Designing a nanobody against a UpxY antiterminator

The target is a UpxY family transcription antiterminator from Bacteroidales, or possibly one domain of it.

Target sequence: MDPNADKQWFAIRVTYSRELTVKAYFEASSIECFVPMRYTLKIQRGKKRRVLEPVIHNLLFVHISKTELDRIKTTMGIRLPIRYMMQTDNGKRIPIVVPDDQMRHFMAVTATYDEQLLYLDPAEINFQQGDLVRITQGIFTGVVGRFLRIKGGRSRRVVVSVQGVMAVATAALPASFVEKIE

Starting nanobody: QVQLVESGGGLVQAGGSLRLSCAASGNISSDYIVGWYRQTPGSQRELVATIASGELFYAGNTNYVDSVKGRFTISGDNAKNTVYLQMSSLKPEDTAVYYCNLLQDDPKREILTSYWGQGTQVTVSS

Structure prediction before any mutation:
């Protein structure tokens, strides 16, 4: 039996800003998961400090079979306050599933913690404006996404989206750092 | 209030051994998971090993990441509310700050809550 055969990336809502606790639970259970994090500036005792915190509170992605996640939800109940994020498909409400390639590229960009990253609402992006490219140089090497201008910006960035849940744009990149793949 | 105190870190030569301890105090549940994590500068904390007690949690009794299997052993002493990480055949790559994490229900709200210790440094010299 291939233990990974039925695993999918689900987008999960977590109540009460418990996404980091839920992350620790999944990690301790040997379940792959991801919470997008970024550095923010906070003022503590009159000084600015860089603090690593969730990009979006109450959000976690988990790589697991639906059967096993449903079992966990039933067993843990209110102890693990999680819900599927849902989408409408042909009039039916189904869980949001993020394709593996999207998730891999999203994590690769997000995990750099580059201060020039932009986190975006996918609904505000026209992905058809950009070529599908692979980044060939720099800290984002290997990432695939759409090479386009963000509203209000002058330079193009590579944008990676996770199934309408959120998007991340790299720092501005010169065209020499990307290669078109479609 | 739950508090965790790690101890047992230090400097050791490659191939050597250390035993880390995580002592818990306060209101400890009968159902819990304790995890050892490690962190190098510039990286997030990474899971090393876990041990679960009770019947409620998915993870079973013990788990290890591949890079430490056969070298590290996690164990508990319920009488002392202490969890140990026995580290053997240490490598320079094991150099990190090691943190203890406890997951259990908040006794007032029945919601899963995570508690962290302050960490203990392990340095493995070649």
């Amino acid at each position: 039996m291939d233990p990974n055969a039925d695993k999918q990336w689900f987008a999960i809502r977590v109540t009460y800003s418990r996404e980091l606790t839920v992350k620790a639970y999944f990690e301790a259970s040997s379940i792959e998961c991801f919470v997008p994090m970024r550095y923010t500036l906070k003022i503590q005792r009159g000084k600015k400090r860089r603090v690593l915190e969730p990009v979006i509170h109450n959000l976690l992605f988990v790589h697991i079979s639906k059967t096993e996640l449903d079992r966990i939800k039933t067993t843990m109940g209110i102890r693990l306050p999680i819900r599927y994020m849902m989408q409408t498909d042909n009039g039916k409400r189904i869980p949001i599933v993020v394709p593996d390639d999207q998730m891999r590229h999203f994590m690769a960009v997000t995990a750099t913690y580059d201060e020039q990253l932009l986190y975006l609402d996918p609904a505000e992006i026209n992905f058809q404006q950009g070529d599908l490219v692979r980044i060939t140089q720099g800290i984002f090497t290997g990432v695939v996404g759409r090479f386009l201008r963000i509203k209000g910006g002058r330079s193009r960035r590579v944008v990676v989206s996770v199934q309408g849940v959120m998007a991340v744009a790299t720092a501005a990149l010169p065209a020499s750092f990307v290669e078109k793949i479609e | 209030q739950v508090q965790l105190v790690e101890s047992g870190g230090g400097l050791v030569q490659a191939g050597g051994s250390l035993r880390l301890s995580c002592a818990a105090s306060g209101n400890i549940s009968s159902d819990y998971i304790v995890g050892w994590y490690r962190q190098t500068p510039g990286s997030q904390r990474e899971l090393v090993a876990t041990i679960a007690s009770g019947e409620l949690f998915y993870a079973g009794n013990t788990n290890y990441v591949d890079s430490v299997k056969g070298r590290f052993t996690i164990s508990g002493d319920n009488a002392k509310n202490t969890v140990y990480l026995q580290m053997s055949s240490l490598k320079p790559e094991d150099t990190a700050v090691y943190y203890c994490n406890l997951l259990q229900d908040d006794p007032k709200r029945e919601i899963l809550t995570s508690y962290w210790g302050q960490g203990t440094q392990v340095t493995v010299s070649s």

The starting design sits against a target helix and its neighboring loops. Binder Ile33 (CDR1) and Thr50 (CDR2) rest on target Ala28, while binder Phe57, Leu103 and Leu112 gather around target Tyr25. In CDR3, binder Asp105 forms a salt bridge with target Arg79, and binder Leu112 makes a backbone-to-backbone hydrogen bond with the same arginine. Numbering runs sequentially along each chain, without an antibody scheme. All structures and binding effects here are predicted rather than measured.

1. Problem: What does Leu103Tyr in CDR3 do to the starting design? Solution: It causes a large predicted loss. Leucine lies against target Ala24 and Tyr25, whereas the tyrosine variant has no reliable placement. A rigid, larger ring may fit poorly against this helix.

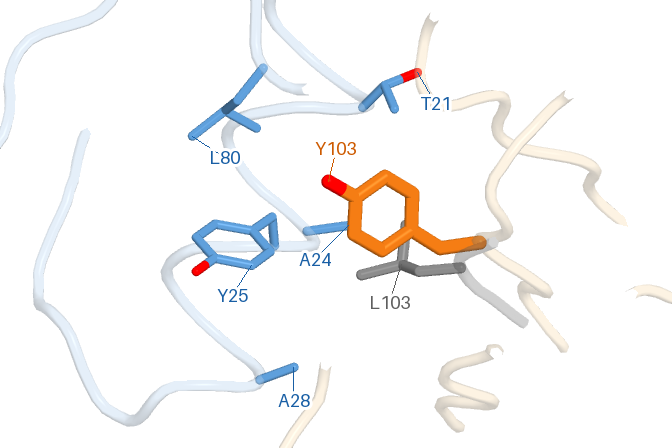
Leu103Tyr near target Ala24 and Tyr25, with the old side chain gray, the new one orange and target residues blue. These views use one predicted model apiece and draw its polar contacts as dashes; the text follows the consensus of the predictions, so the two can differ.

2. Problem: How does Leu112Val in CDR3 fare? Solution: The calculation strongly disfavors it. Leucine touches target Tyr25 and bonds to the backbone of target Arg79, but with valine no dependable complex emerges. Shorter and branched closer to the backbone, valine may lack the necessary reach.

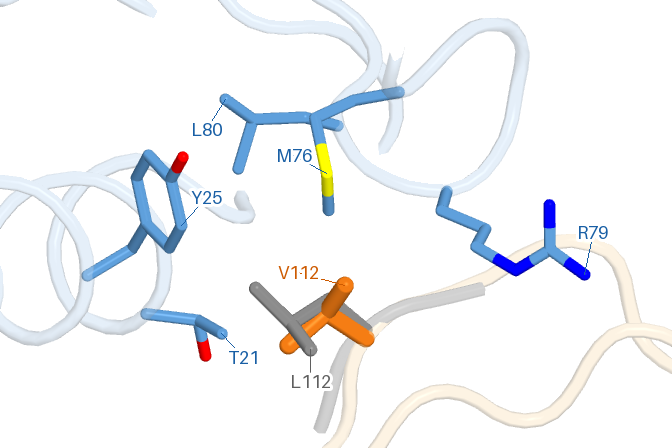
Leu112Val, overlaid on the earlier pose, near target Tyr25 and Arg79.

3. Problem: What follows from Thr50Gln in CDR2? Solution: By the model, binding is far less likely. Threonine sits against target Ala28, and the variant cannot be docked with confidence. Glutamine may be too long for this close approach.

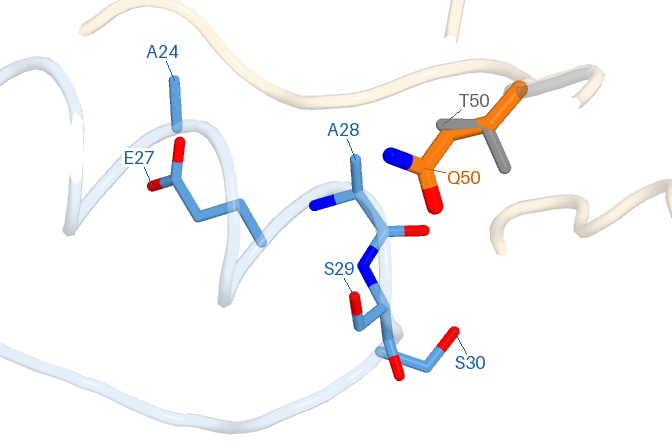
Thr50Gln, overlaid on the earlier pose, near target Glu27 and Ala28.

4. Problem: Does Tyr58Asn in CDR2 help or hurt? Solution: It brings a predicted gain and becomes the current lead. Tyrosine touches target Ser29, while asparagine has no lasting partner. Elsewhere, binder Glu110 gains contact with target Ile78 and binder Leu112 with target Met76, as binder Leu103 leaves target Ala24. Removing the ring may let the loops settle differently.

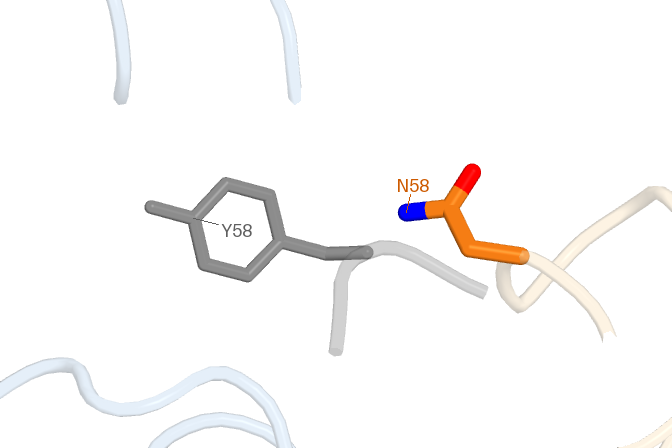
Tyr58Asn, with the old binder overlaid on the new pose and no target residue close enough to draw.

5. Problem: How does Leu112Lys compare with the current lead? Solution: It is far inferior by the score. Leucine nestles among target Tyr25, Met76 and Arg79, while the lysine variant finds no convincing position. A positive charge probably suits neither the nonpolar surfaces nor the nearby arginine.

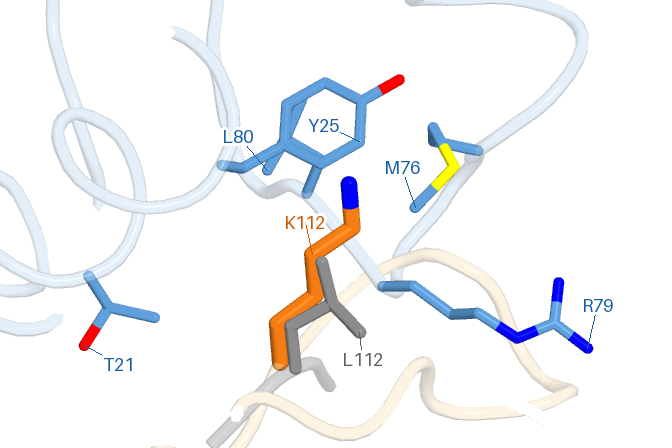
Leu112Lys, overlaid on the earlier pose, near target Tyr25, Met76 and Arg79.

6. Problem: What about Leu112Pro? Solution: The predicted loss is large, and the binding geometry becomes uncertain. Proline has no amide hydrogen and restricts the loop, so it could disrupt both the backbone bond to target Arg79 and the packing around it.

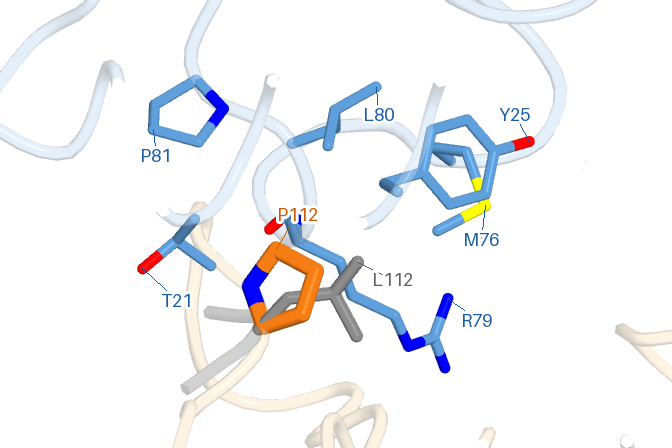
Leu112Pro, overlaid on the earlier pose, near target Met76 and Arg79.

7. Problem: What happens when Ile33Thr joins the CDR3 mutations Glu110Asp and Ser114Arg? Solution: The combination is strongly disfavored by the calculation. The original residues touch target Ala28, Ile78 and Thr21, respectively, and the variant has no trustworthy pose. Reduced packing or a bulky new charge could be responsible, but no mutation can be singled out.

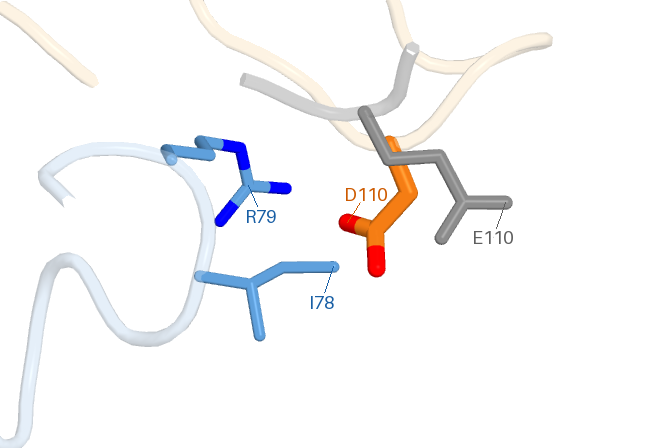
Glu110Asp, overlaid on the earlier pose, near target Ile78 and Arg79.

8. Problem: What is the effect of Thr113Ile in CDR3? Solution: The variant is less likely to bind, by the model. Threonine only grazes target Arg18 and Thr21, and isoleucine makes no persistent contact. Binder Ile111 also loses contact with target Arg79, suggesting that the mutation disturbs the loop without adding useful packing.

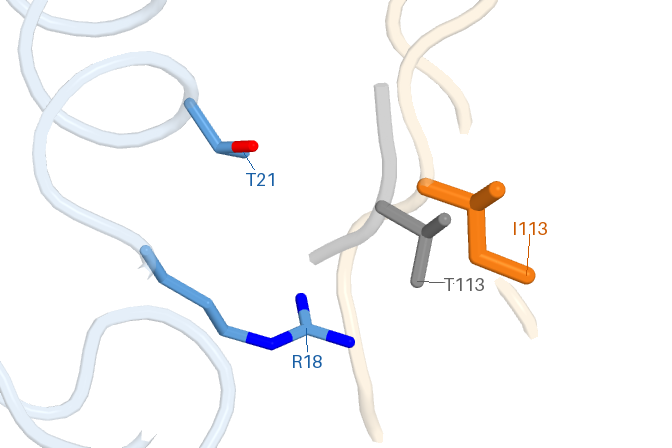
Thr113Ile near target Arg18 and Thr21.

9. Problem: How does Thr50Ser fare? Solution: The calculation favors it, and it joins Tyr58Asn in the current lead. Serine stays against target Ala28 and adds a hydrogen bond to its backbone, perhaps because losing the methyl group frees the hydroxyl to turn. Binder Ile33 gains contact with target Tyr25 and binder Leu103 regains target Ala24, while the two contacts gained in variant 4 lapse.

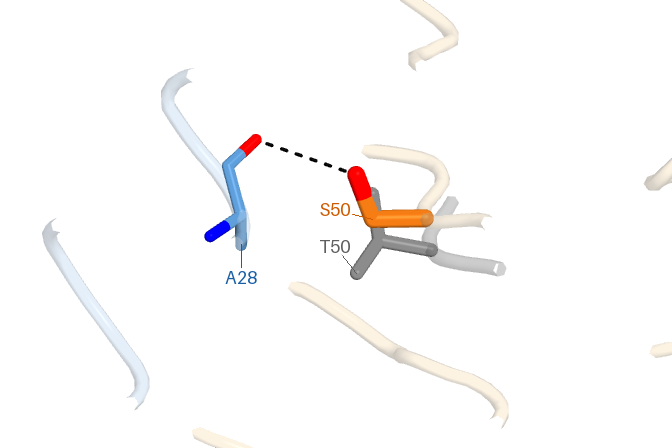
Thr50Ser beside target Ala28.

10. Problem: What comes of Asp31Asn in CDR1 with Ile111Phe and Ser114Leu in CDR3? Solution: The variant is superior by the score, and all three mutations enter the current lead. Binder residue 31 has no stable contact in either form. Phenylalanine keeps target Tyr16 and Pro81 and trades target Arg18 for Ile78, while leucine spans target Thr21 and now Ala24. Binder Leu112 regains target Met76, and binder Arg109 no longer sits near the like charge of target Arg18, although binder Ile33 and Leu103 give up their latest contacts. Better nonpolar packing and less repulsion may contribute, but the credit belongs to the set.

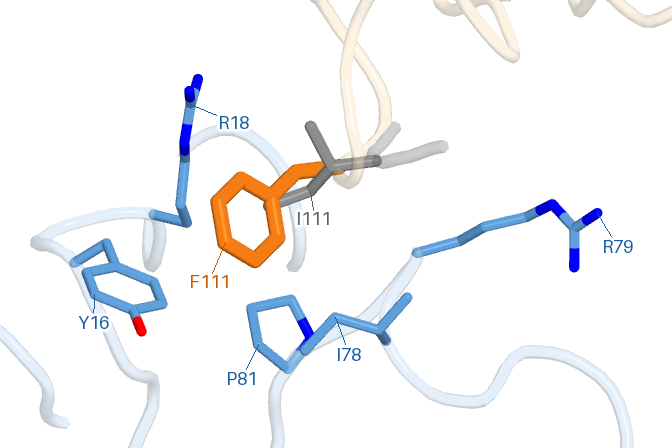
Ile111Phe near target Tyr16, Arg18, Ile78 and Pro81.

11. Problem: How do Ser50Ala and Ala59Gln in CDR2 perform with Leu103Pro? Solution: They produce a large predicted loss, with no reliable complex. Alanine lacks the hydroxyl that bonds to target Ala28, and proline may distort CDR3 where leucine meets target Tyr25. Binder Ala59 has no regular contact to lose. The separate effects remain unresolved.

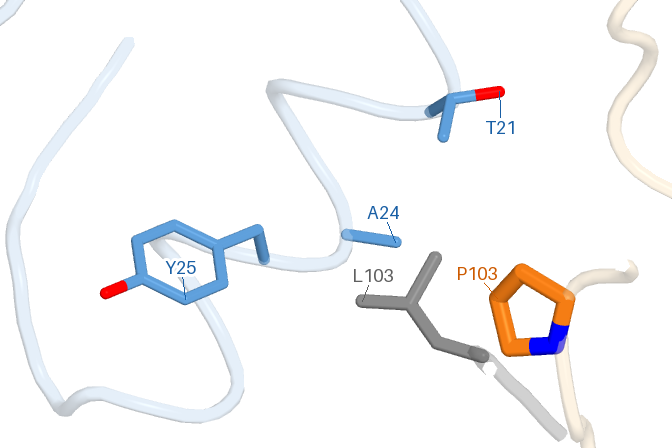
Leu103Pro, overlaid on the earlier pose, near target Ala24 and Tyr25.

12. Problem: What do Asn101Phe, Phe111Trp and Leu112Tyr do together in CDR3? Solution: The calculation disfavors them. Binder residue 101 loses its faint touch on target Ala24, and tryptophan keeps target Tyr16 but exchanges target Ile78 and Pro81 for Arg18 and Arg79. Tyrosine preserves leucine's contacts, including the backbone bond, and adds target Leu80. However, packing is lost between binder Leu56 and target Met76, and between binder Asp105 and target Arg79. The added bulk may displace these neighbors.

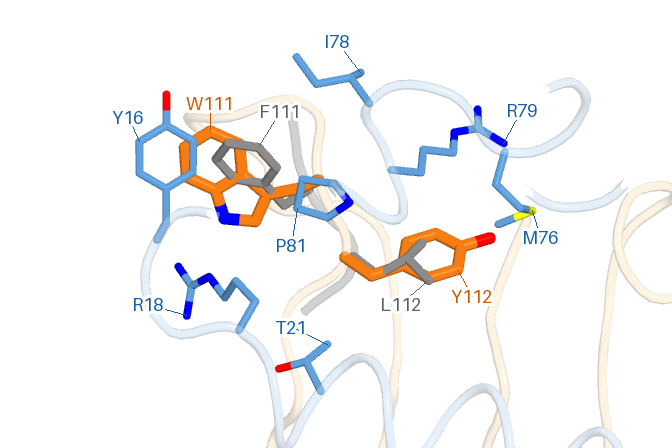
Leu112Tyr and Phe111Trp near target Tyr16, Met76 and Arg79.

13. Problem: What results from Leu112Gly? Solution: The model makes binding far less likely. Glycine merely brushes target Arg18, losing the packing on target Met76 and Arg79 along with the backbone bond. Binder Phe111 shifts from target Tyr16 and Ile78 to Thr21 and Val22, and binder Asp105 stops packing against target Arg79. The leucine side chain appears to hold the loop in register.

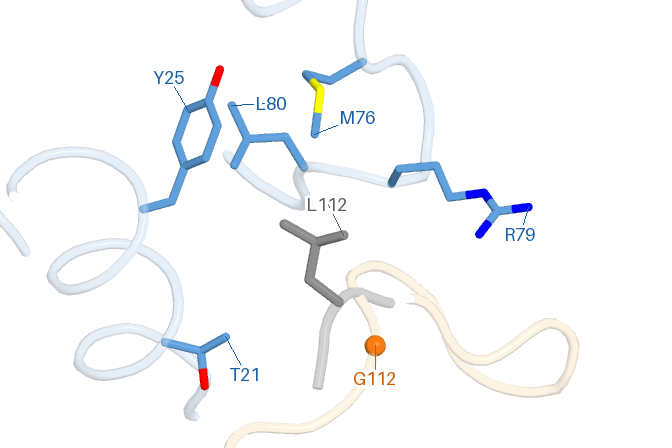
Leu112Gly near target Tyr25, Met76 and Arg79.

14. Problem: How does Ser50Asn compare? Solution: It is about level by the score, so serine stays. Asparagine keeps both the packing and the hydrogen bond at target Ala28, suggesting that either compact donor can serve.

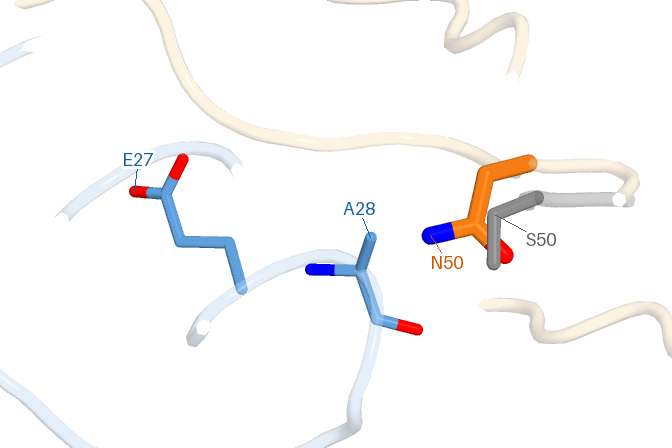
Ser50Asn near target Glu27 and Ala28.

15. Problem: Does Ile33Arg help or hurt? Solution: It gives a predicted loss. Arginine still lies against target Ala28 and even adds a hydrogen bond to its backbone, so the contacts do not explain the result. Partly burying a flexible, charged side chain may cost more than the bond returns.

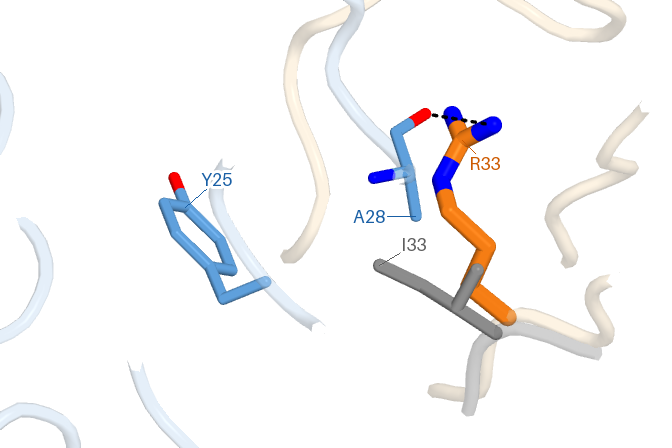
Ile33Arg near target Tyr25 and Ala28.

16. Problem: What happens with Ile33Asn, Phe111Ile and Leu112Trp? Solution: The variant is far inferior by the score. Asparagine still meets target Ala28, but isoleucine touches only target Arg18. Tryptophan contacts target Tyr25, Met76 and Arg79 without the backbone bond. Despite some new packing along the helix, binder Asn63 loses its hydrogen bond to target Ala28, and binder Leu56 leaves target Arg79. The missing bonds may matter, though no single mutation can be blamed.

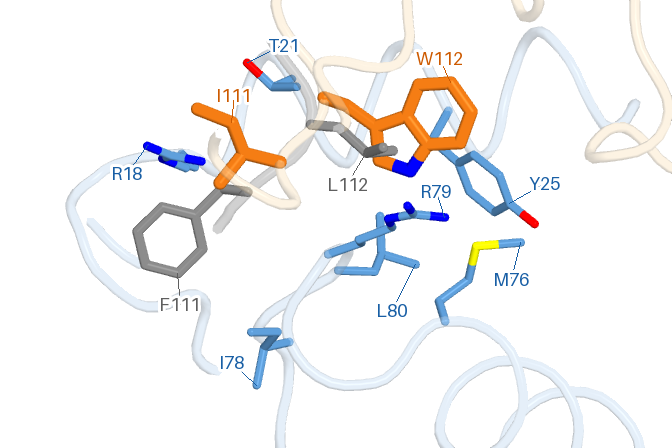
Leu112Trp and Phe111Ile near target Arg18, Tyr25, Met76 and Arg79.

17. Problem: What does Phe111Val do alone? Solution: Predicted binding is essentially unchanged, and the current lead keeps phenylalanine. Valine touches target Arg18 instead of Tyr16, Ile78 and Pro81. The ring therefore seems dispensable, which cautions against crediting it for variant 10.

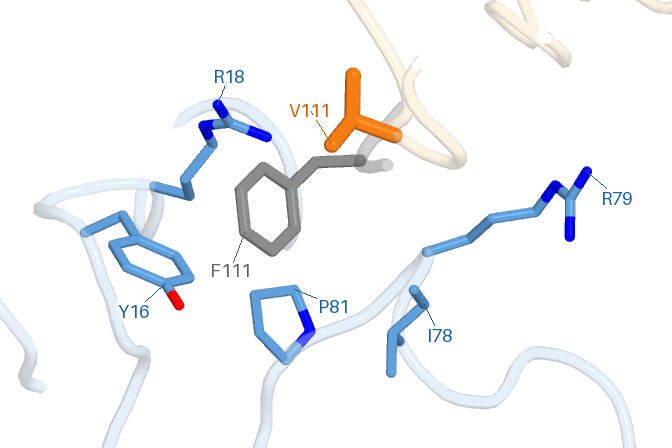
Phe111Val near target Tyr16, Arg18, Ile78 and Pro81.

18. Problem: How do Ser50Trp, Leu103Phe and Phe111Asn fare together? Solution: They are strongly disfavored by the calculation, which finds no credible placement. The two rings may crowd target Ala28 and Tyr25, echoing variants 3 and 1, while asparagine removes nonpolar surface facing target Tyr16, Ile78 and Pro81. Their shares cannot be separated.

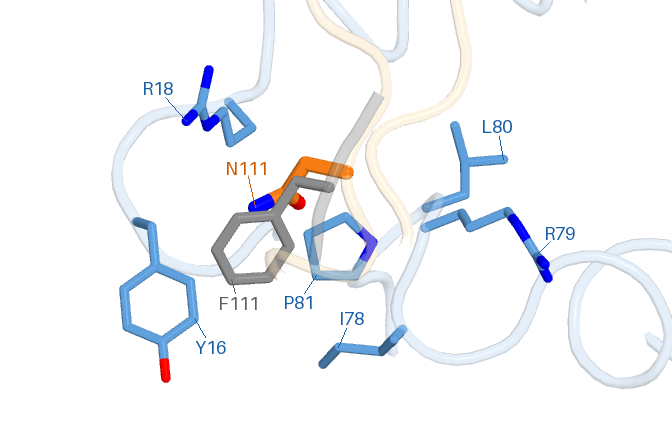
Phe111Asn, overlaid on the earlier pose, near target Tyr16, Ile78 and Pro81.

The best design overall is variant 10, carrying Asp31Asn, Thr50Ser, Tyr58Asn, Ile111Phe and Ser114Leu. By the model, it is far more likely to bind than the starting design, and its interface is confidently predicted.

Final nanobody: QVQLVESGGGLVQAGGSLRLSCAASGNISSNYIVGWYRQTPGSQRELVASIASGELFNAGNTNYVDSVKGRFTISGDNAKNTVYLQMSSLKPEDTAVYYCNLLQDDPKREFLTLYWGQGTQVTVSS

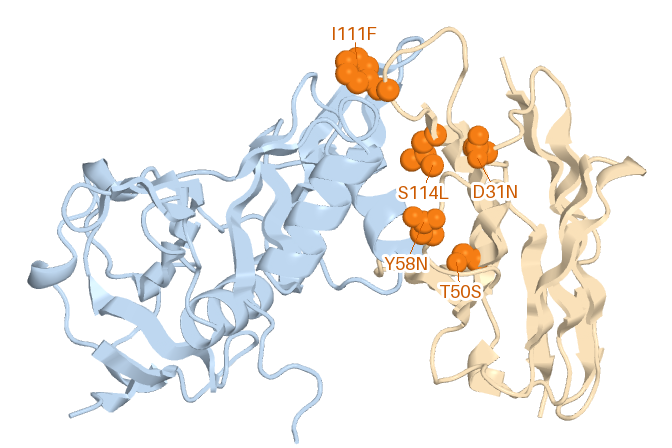
The final complex, with the target pale blue, the binder pale orange and side chains that differ from the start as orange spheres.

Against this target, the predictions favor a close fit along the helix from Thr21 to Ala28 and a grip on the Arg79 loop. At binder position 112 they favor leucine, packed against target Met76 and bonded backbone to backbone with target Arg79, beside the salt bridge from binder Asp105. Along the helix, they favor leucine at binder position 103, isoleucine at 33 and a compact hydrogen-bond donor, serine or asparagine, at 50. Binder position 111 accepts nonpolar phenylalanine or valine, and 58 does better with asparagine than tyrosine, while leucine at 114 is supported only as part of a set. The modelled interface also includes untested framework hydrogen bonds from binder Tyr37, Gln44 and Asn63 to target Glu27, Tyr113 and Ala28, respectively.

In the binder, the predictions argue against valine, glycine, proline or lysine at 112, tyrosine at 103, glutamine at 50, arginine at 33 and isoleucine at 113, and against adding several bulky rings at once.